The site on this YHS domain-containing protein posed a mixed chemical problem. Nonpolar side chains from a helix and nearby loops and strands lay alongside charged groups and exposed backbone, so a binder had to cover a greasy surface while satisfying the polar groups around it.

Target sequence: MQDVPEYVRRKGLAFPCYMDARKPAQIDAAHCVRLNWEAFFFSDLYERERFLSDVFLYCGLLTDPISRKRFHPGPDSPRYDYEGVAYYFEDARNRAAFESDPKASRLPGLKMQ

Starting minibinder, 86 residues in three helices: DEMLLMLLNEAMNNVAPNFVIAMQKLQKGELSKEEMKELIEQFEEAGEYLSEIAKKVKGYDEKKFKAVMELIDELVEAAKKKLKEQ

This is the structural model for those sequences.
């Protein structure tokens, strides 16, 4: 298939820019931010920087990779960076458990490079 | 069960962008043999994870689930074919 984004769109799996649903996202590492088990894609670097200017305002709920509970991260949420992904946790015990074996707690199977 | 539905939706949302990037690299010949093997393992694991959750939850978008599982199968088949050609 020559136009992979178009193929995926025809299957009903299109990607609008996370920060502005009127624009298509660019699906590549430069237009991506990864938090916990989420990948956020943007139409351009301006929208990506806007997201990064206040991550906690924009990111919504994340999954704590230890408890598997959905929660809203904030400035006091413990954080640990692993393989280019920022991981936030409900509490310090969950961060410590993740740090001891990060590979066991990542989303099964899928990494973005 | 609401939590499981959220986890399923999260996992489904990750498949299509990974497919786009992986399929483009595969088509352009930008993946080593080892990278193609890792890609197959990653997509197969994602498929197993999605299937496991879907057995435990009701009310998910079944049309989307089917489309997502088809992308996984197509990526895995394409990568396996490329490996045989090498």

All structures and outcomes here were computed with a structural model and, though plausible, remain untested by experiment. Target residues are labelled as such, and all other residues and all mutations belong to the binder. Each variant was made from, and compared with, the best design so far, called the incumbent.

## Variant 1: E10D, E74I

With E10D and E74I, the design ranked worse than the start. E10, in helix 1, had formed a salt bridge with target R70 and a hydrogen bond to target T63. Aspartate, one carbon shorter, kept no stable contact, probably for lack of reach. In helix 3, I74 still lay against target Y7 but could not hydrogen-bond to it as E74 had.

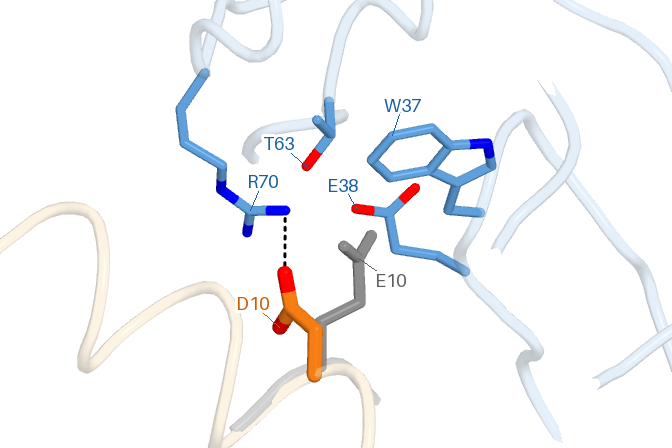
E10D beside target W37, E38, T63 and R70, with the old side chain gray, the new one orange and target residues blue. Throughout, dashed lines are the polar contacts of just the one model drawn; the discussion ignores those that don't recur across predictions.

## Variant 2: V20L, Q24W, V68W

The combination of V20L, Q24W and V68W was predicted to bind far worse, and the model could not place it reliably. V20 had nestled among target V4, P5, V8 and I27, with Q24 against target V4 and V68 against target L13. All three replacements were larger, so crowding was a plausible cause.

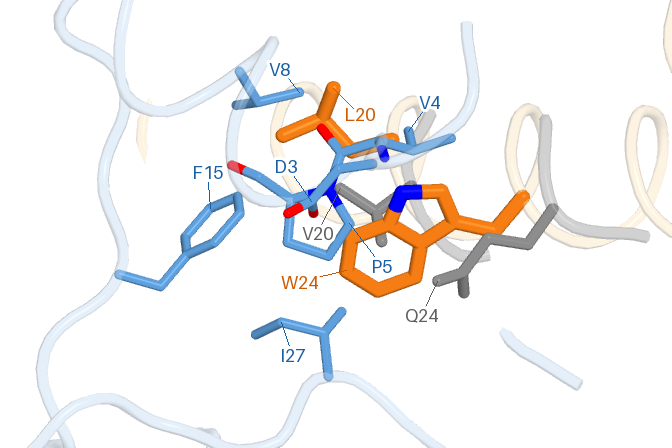
V20L and Q24W overlaid on the earlier pose, near target V4, P5, V8 and I27.

## Variant 3: E10K, F19A

Predicted binding was weaker with E10K and F19A. Lysine turned the like-charge pairing with target E38 into a salt bridge, but placed a positive charge beside target R70, the former partner of E10. Alanine gave up the ring contacts of F19 with target M1, V4, Y7 and V8. Either change could have outweighed the new bridge.

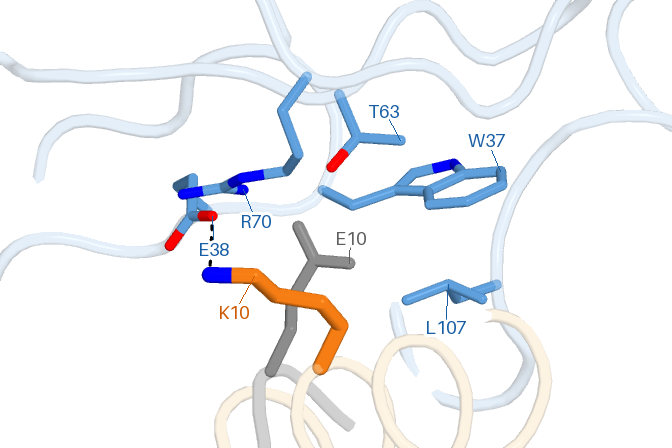
E10K among target W37, E38, T63 and R70.

## Variant 4: L7T, Q42H

L7T with Q42H ranked about the same as the incumbent and was not kept. T7 lost the leucine's contact with target T63, while H42, in helix 2, only grazed target L107, L110 and K111 instead of resting on target G109. The binder shifted and E74 gained a salt bridge with target K11, perhaps offsetting the losses.

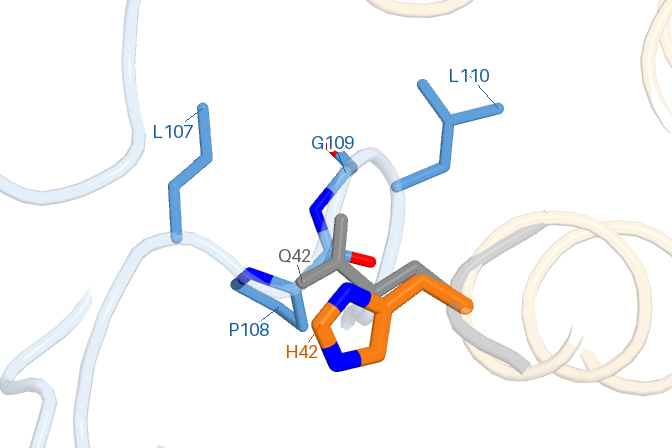
Q42H near target L107 to L110, with the old binder overlaid on the new pose.

## Variant 5: F43L, E45L

Introducing F43L and E45L gave a far worse ranking and no well-defined complex. F43 had rested on target L110, and E45 had lain along target P108 and G109, hydrogen-bonding to the latter's backbone. Leucine offers neither an aromatic ring nor a polar tip, which may have loosened helix 2 from this loop.

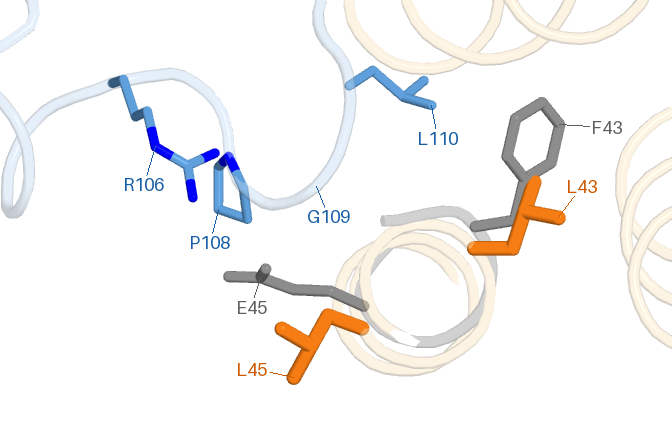
F43L and E45L superimposed on the earlier pose, beside target P108, G109 and L110.

## Variant 6: A46Y, E74I

The variant carrying A46Y and E74I was predicted to bind much more weakly. Its position on the target was uncertain, leaving only the old contacts as a guide. Tyrosine may not have fitted where the small A46 met target L110, and isoleucine again removed the group that hydrogen-bonded to target Y7.

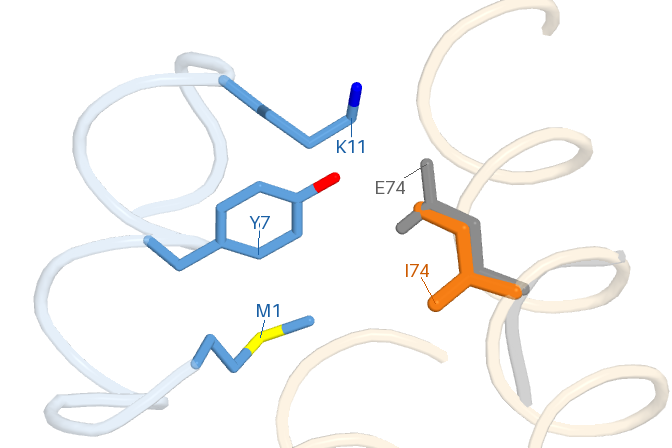
E74I overlaid on the earlier pose, with target M1, Y7 and K11.

## Variant 7: Q27M, A67L

Together, Q27M and A67L were predicted to bind better, and this variant became the incumbent. M27 stayed against target M1, though without glutamine's hydrogen bond to the backbone. L67 reached target K11 as well as target L13, which alanine had already touched.

Elsewhere, E74 gained a salt bridge with target K11 and V20 traded target V8 for target F15, while V68 and L71 lost contact with target L13 and Y7, respectively. Added nonpolar coverage may explain the gain, but neither mutation was tested alone.

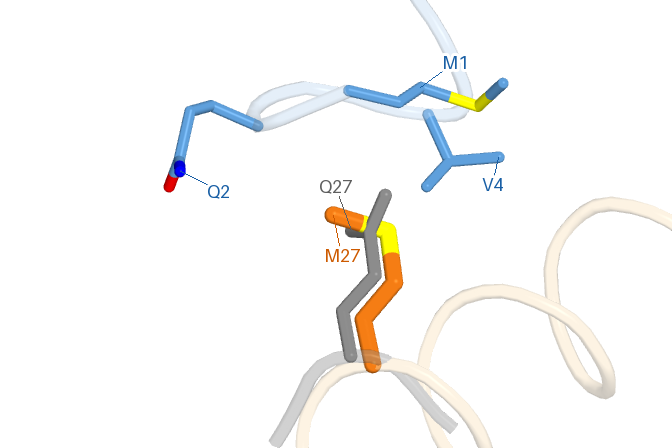
Q27M beside target M1, Q2 and V4.

## Variant 8: F19I, M23V, L67E

Against the new incumbent, F19I, M23V and L67E ranked far worse, with no dependable binding geometry. F19 and M23 had together covered target M1, V4, Y7 and V8. Their shorter, beta-branched replacements probably reached less of this patch and suited a helix less well. E67 put a charge where leucine had met target K11 and L13.

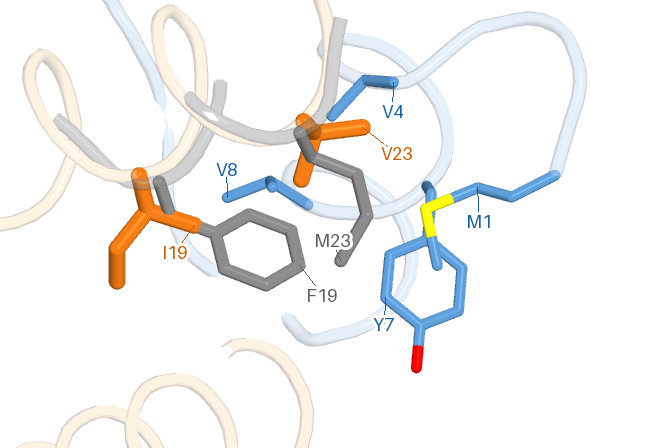
F19I and M23V placed on the earlier pose, facing target M1, V4, Y7 and V8.

## Variant 9: L7I, E10N, N18Y

Much weaker binding was predicted for L7I, E10N and N18Y, and the model settled on no clear arrangement. L7 and N18 had touched the target only lightly, whereas E10 had made a salt bridge with target R70 that neutral asparagine cannot form. Tyrosine may also have been too bulky near target L110 and M112.

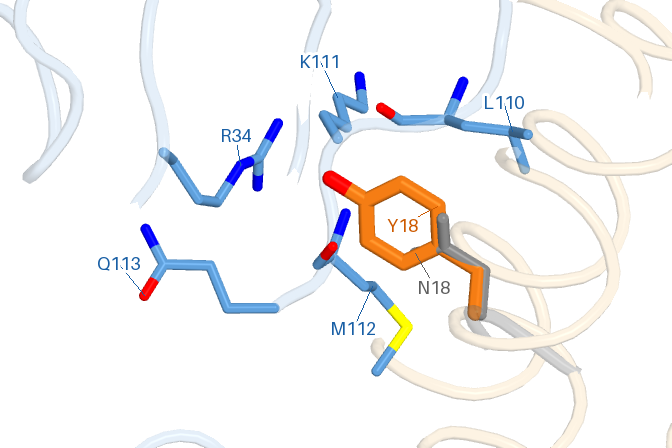
N18Y overlaid on the earlier pose, near target R34, L110 and M112.

## Variant 10: K25M, K84A

The pair K25M and K84A ranked worse. K25 had brushed target Q113, M25 lay on target P108, and position 84 had no lasting contact in either form. The binder moved, gaining salt bridges from E35 to target R106 and from E38 to target R68, but losing helix 1 contacts with target W37, K69 and R70. The contacts did not explain why such peripheral mutations moved it.

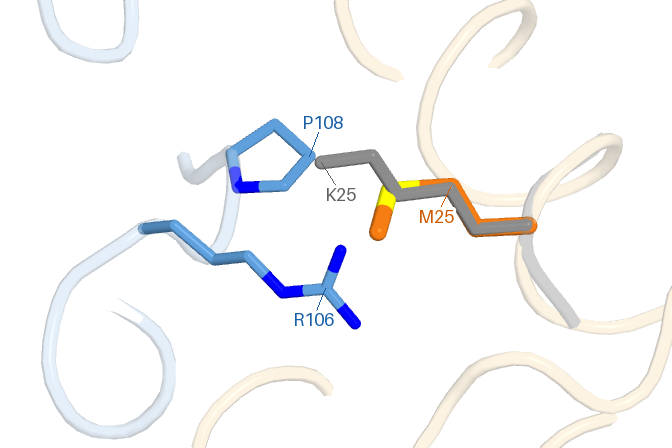
K25M near target R106 and P108, with the old binder superimposed on the new pose.

## Variant 11: M6R, M27K, Q42D

With M6R, M27K and Q42D, the design was predicted to bind more tightly. It became the incumbent, retaining L67. Where Q42 had simply rested against target K111, D42 hydrogen-bonded to the backbone of target G109, L110 and K111. A short carboxylate is well suited to accepting hydrogen bonds from a loop's amide groups.

R6 kept methionine's contact with target R70, despite their like charges, and added hydrogen bonds to target T63 and the backbone of target R68. K27 restored a hydrogen bond to the backbone of target M1. N18 also gained one to target R34, although E10 no longer lay against target W37 and E38. The new polar bonds probably drove the gain, but the share of each mutation was unknown.

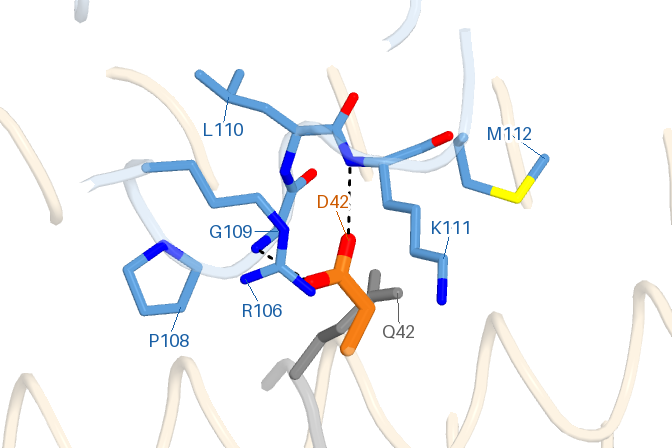
Q42D at the target loop containing G109, L110 and K111.

## Variant 12: E10D, D42Q, L67A

E10D, D42Q and L67A made the ranking far worse. D10 again lost the bonds to target T63 and R70, Q42 merely skimmed the loop that D42 had held, and A67 touched target L13 instead of target K11. The binder shifted and R6 lost its bond to the backbone of target R68, suggesting that several anchors had loosened together.

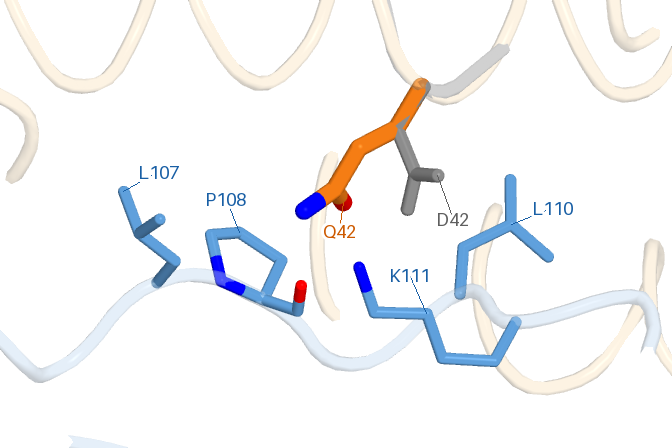
D42Q near target L107, P108, L110 and K111, with the old binder laid over the new pose.

## Variant 13: E35Q, E74D

The design bearing E35Q and E74D was predicted to bind far worse. Position 35 had no stable target contact before or after. D74 kept the hydrogen bond to target Y7 but no longer packed against it, and K27 lost its packing against target M1. These modest changes did not account for the size of the drop.

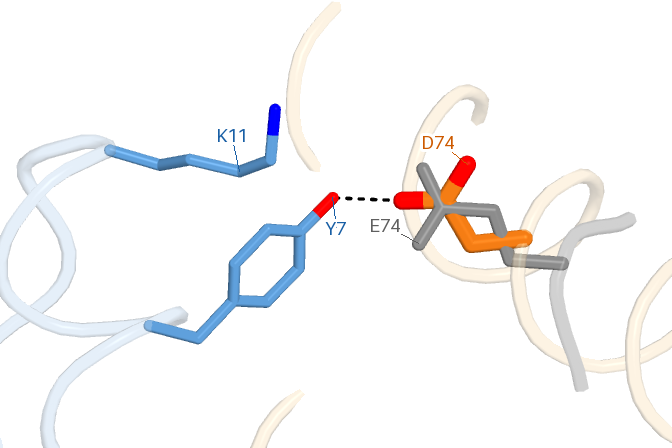
E74D with target Y7 and K11.

## Variant 14: E45W, A46I, E70Y

Combining E45W, A46I and E70Y gave much weaker predicted binding and no trustworthy placement. Tryptophan removed the charge that had paired E45 with target R106, and isoleucine added bulk where A46 met target P108. Both could have disturbed helix 2, although an effect at position 70, previously in faint contact with target K11, could not be excluded.

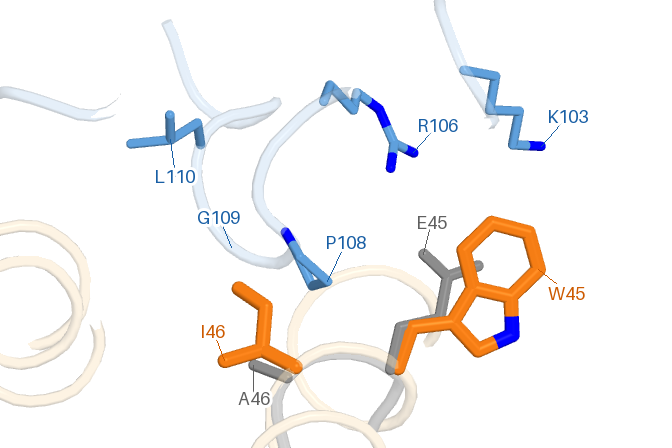
E45W and A46I overlaid on the earlier pose, near target R106, P108 and L110.

## Variant 15: N14E, E74D

N14E with E74D ranked far worse, and the binder's orientation was unresolved. N14 had hydrogen-bonded to the backbone of target W37 and touched target L107. Glutamate is longer, lacks the amide's donor group and may have been repelled by target E38. However, E74D had already appeared in a large drop, so the cost of N14E remained unclear.

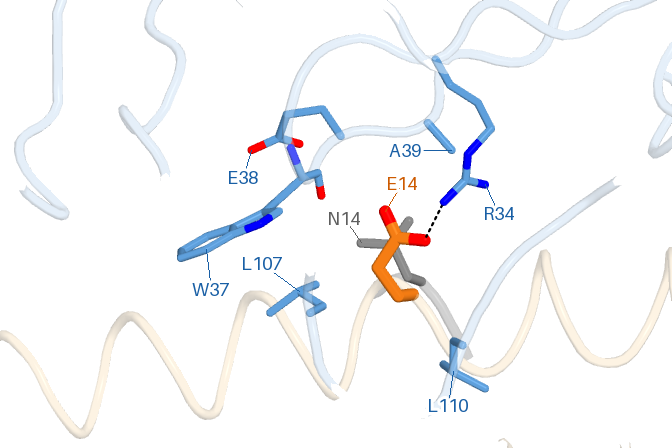
N14E among target R34, W37, E38 and L107.

## Variant 16: P17K, K33V, D42Q

The set P17K, K33V and D42Q was predicted to bind far more weakly. K17 still touched target F15 and F41, but brought a charge to an aromatic patch that presumably suited proline better. Q42 lost the hydrogen bonds to the target loop's backbone, and the binder shifted. Neither K33 nor V33 made a steady contact.

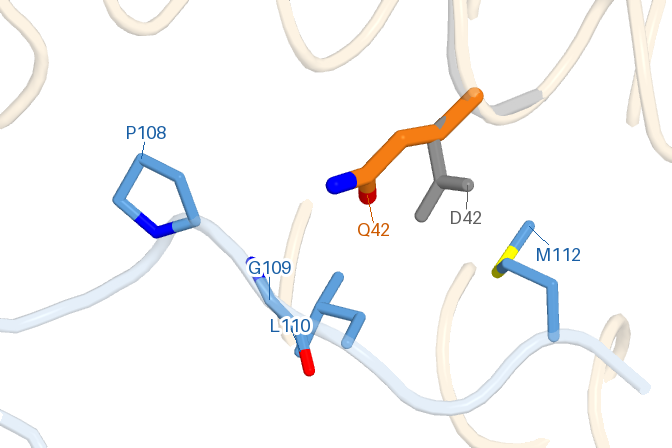
D42Q near target P108, G109, L110 and M112, with the old binder overlaid on the new pose.

## Variant 17: L7V, P17L, I21M

After L7V, P17L and I21M, the design ranked far worse. L17 and M21 kept their predecessors' contacts and added target I27 and A29, respectively. V7, however, met target R70 instead of target W37 and R68, and M3 and R6 lost their hold on target R68. Extra bulk in the middle of helix 1, or the shorter V7, may have unseated its first turns.

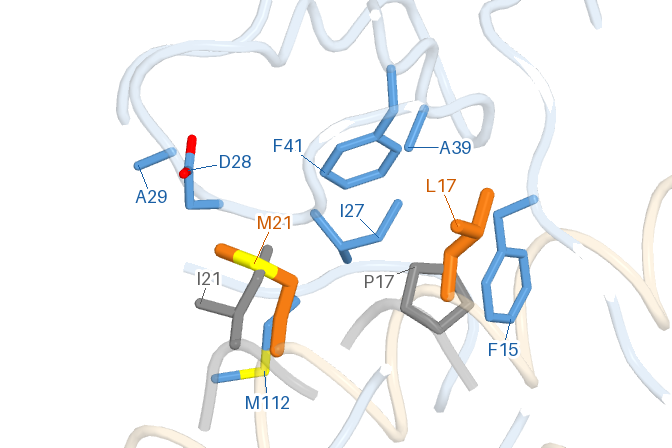
P17L and I21M against target F15, I27, D28, A29 and F41.

## Variant 18: V20F, M23L, Q24L

Predicted binding was far worse for V20F, M23L and Q24L, which yielded no convincing complex. V20 had been surrounded by target V4, P5, V8, F15 and I27, probably leaving little room for a ring. L23 changed the shape presented to target M1 and V4, and L24 could not reproduce glutamine's hydrogen bond to the backbone of target I27.

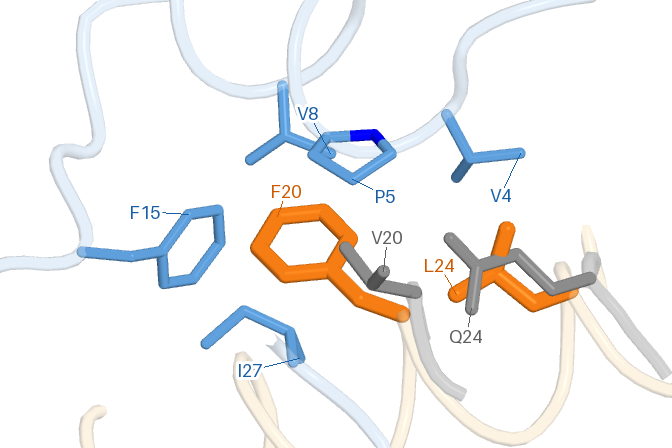
V20F and Q24L superimposed on the earlier pose, with target V4, P5, V8, F15 and I27.

## Variant 19: K27M, D42Q

The reversions K27M and D42Q ranked worse. M27 lost the backbone hydrogen bond to target M1 and scarcely reached that residue. Q42 touched target G109 and bonded to target Q113, but lacked aspartate's bonds to the loop backbone. Because R6 was retained, this indicated that K27, D42 or both contributed to the incumbent's standing.

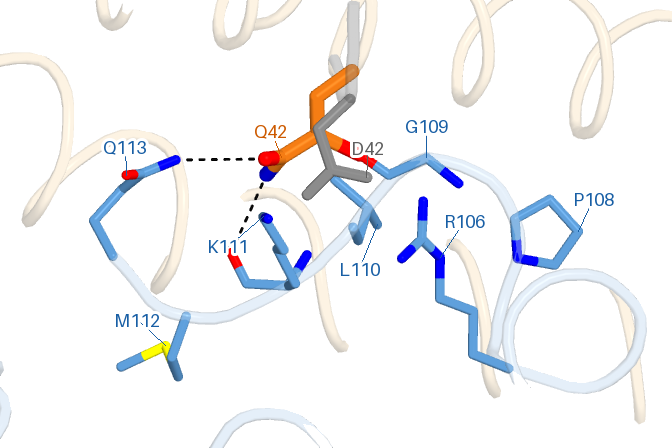
D42Q beside target G109, L110, K111 and Q113.

## The best design

Variant 11 was the best overall. It differed from the start by M6R, Q27K, Q42D and A67L, ranked far better, and had a confidently predicted interface.

Final sequence: DEMLLRLLNEAMNNVAPNFVIAMQKLKKGELSKEEMKELIEDFEEAGEYLSEIAKKVKGYDEKKFKLVMELIDELVEAAKKKLKEQ

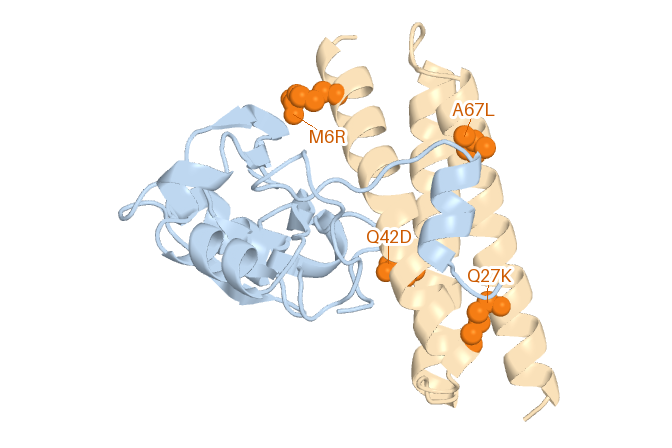
The final complex, with the target pale blue, the binder pale orange and the side chains that differ from the start as orange spheres.

## What the target wants from a binder

The predictions favored a closely fitted nonpolar center on helix 1: A16 and P17 at target F15, I21 at target I27 and F41, and F19, V20 and M23 against the target's N-terminal helix. Polar side chains flanked it. These included a glutamate at position 10, long enough to reach target T63 and R70, and R6, N14, N18, Q24 and K27, all hydrogen-bonded to target backbone.

On helix 2, the favored arrangement was aspartate at 42 for the backbone of target G109 to K111, glutamate at 45 for target R106, and a small residue at 46. On helix 3, it was leucine at 67 against target K11 and glutamate at 74 against target Y7.

The predictions disfavored variants that enlarged positions 17, 20 or 46, removed the ring of F19, shortened or neutralized E10 or E74, or gave up D42. Because mutations were always made in groups, these preferences remain inferences. Overall, predicted binding was best when the nonpolar center was left intact and new contacts, particularly hydrogen bonds to exposed backbone, were added around it.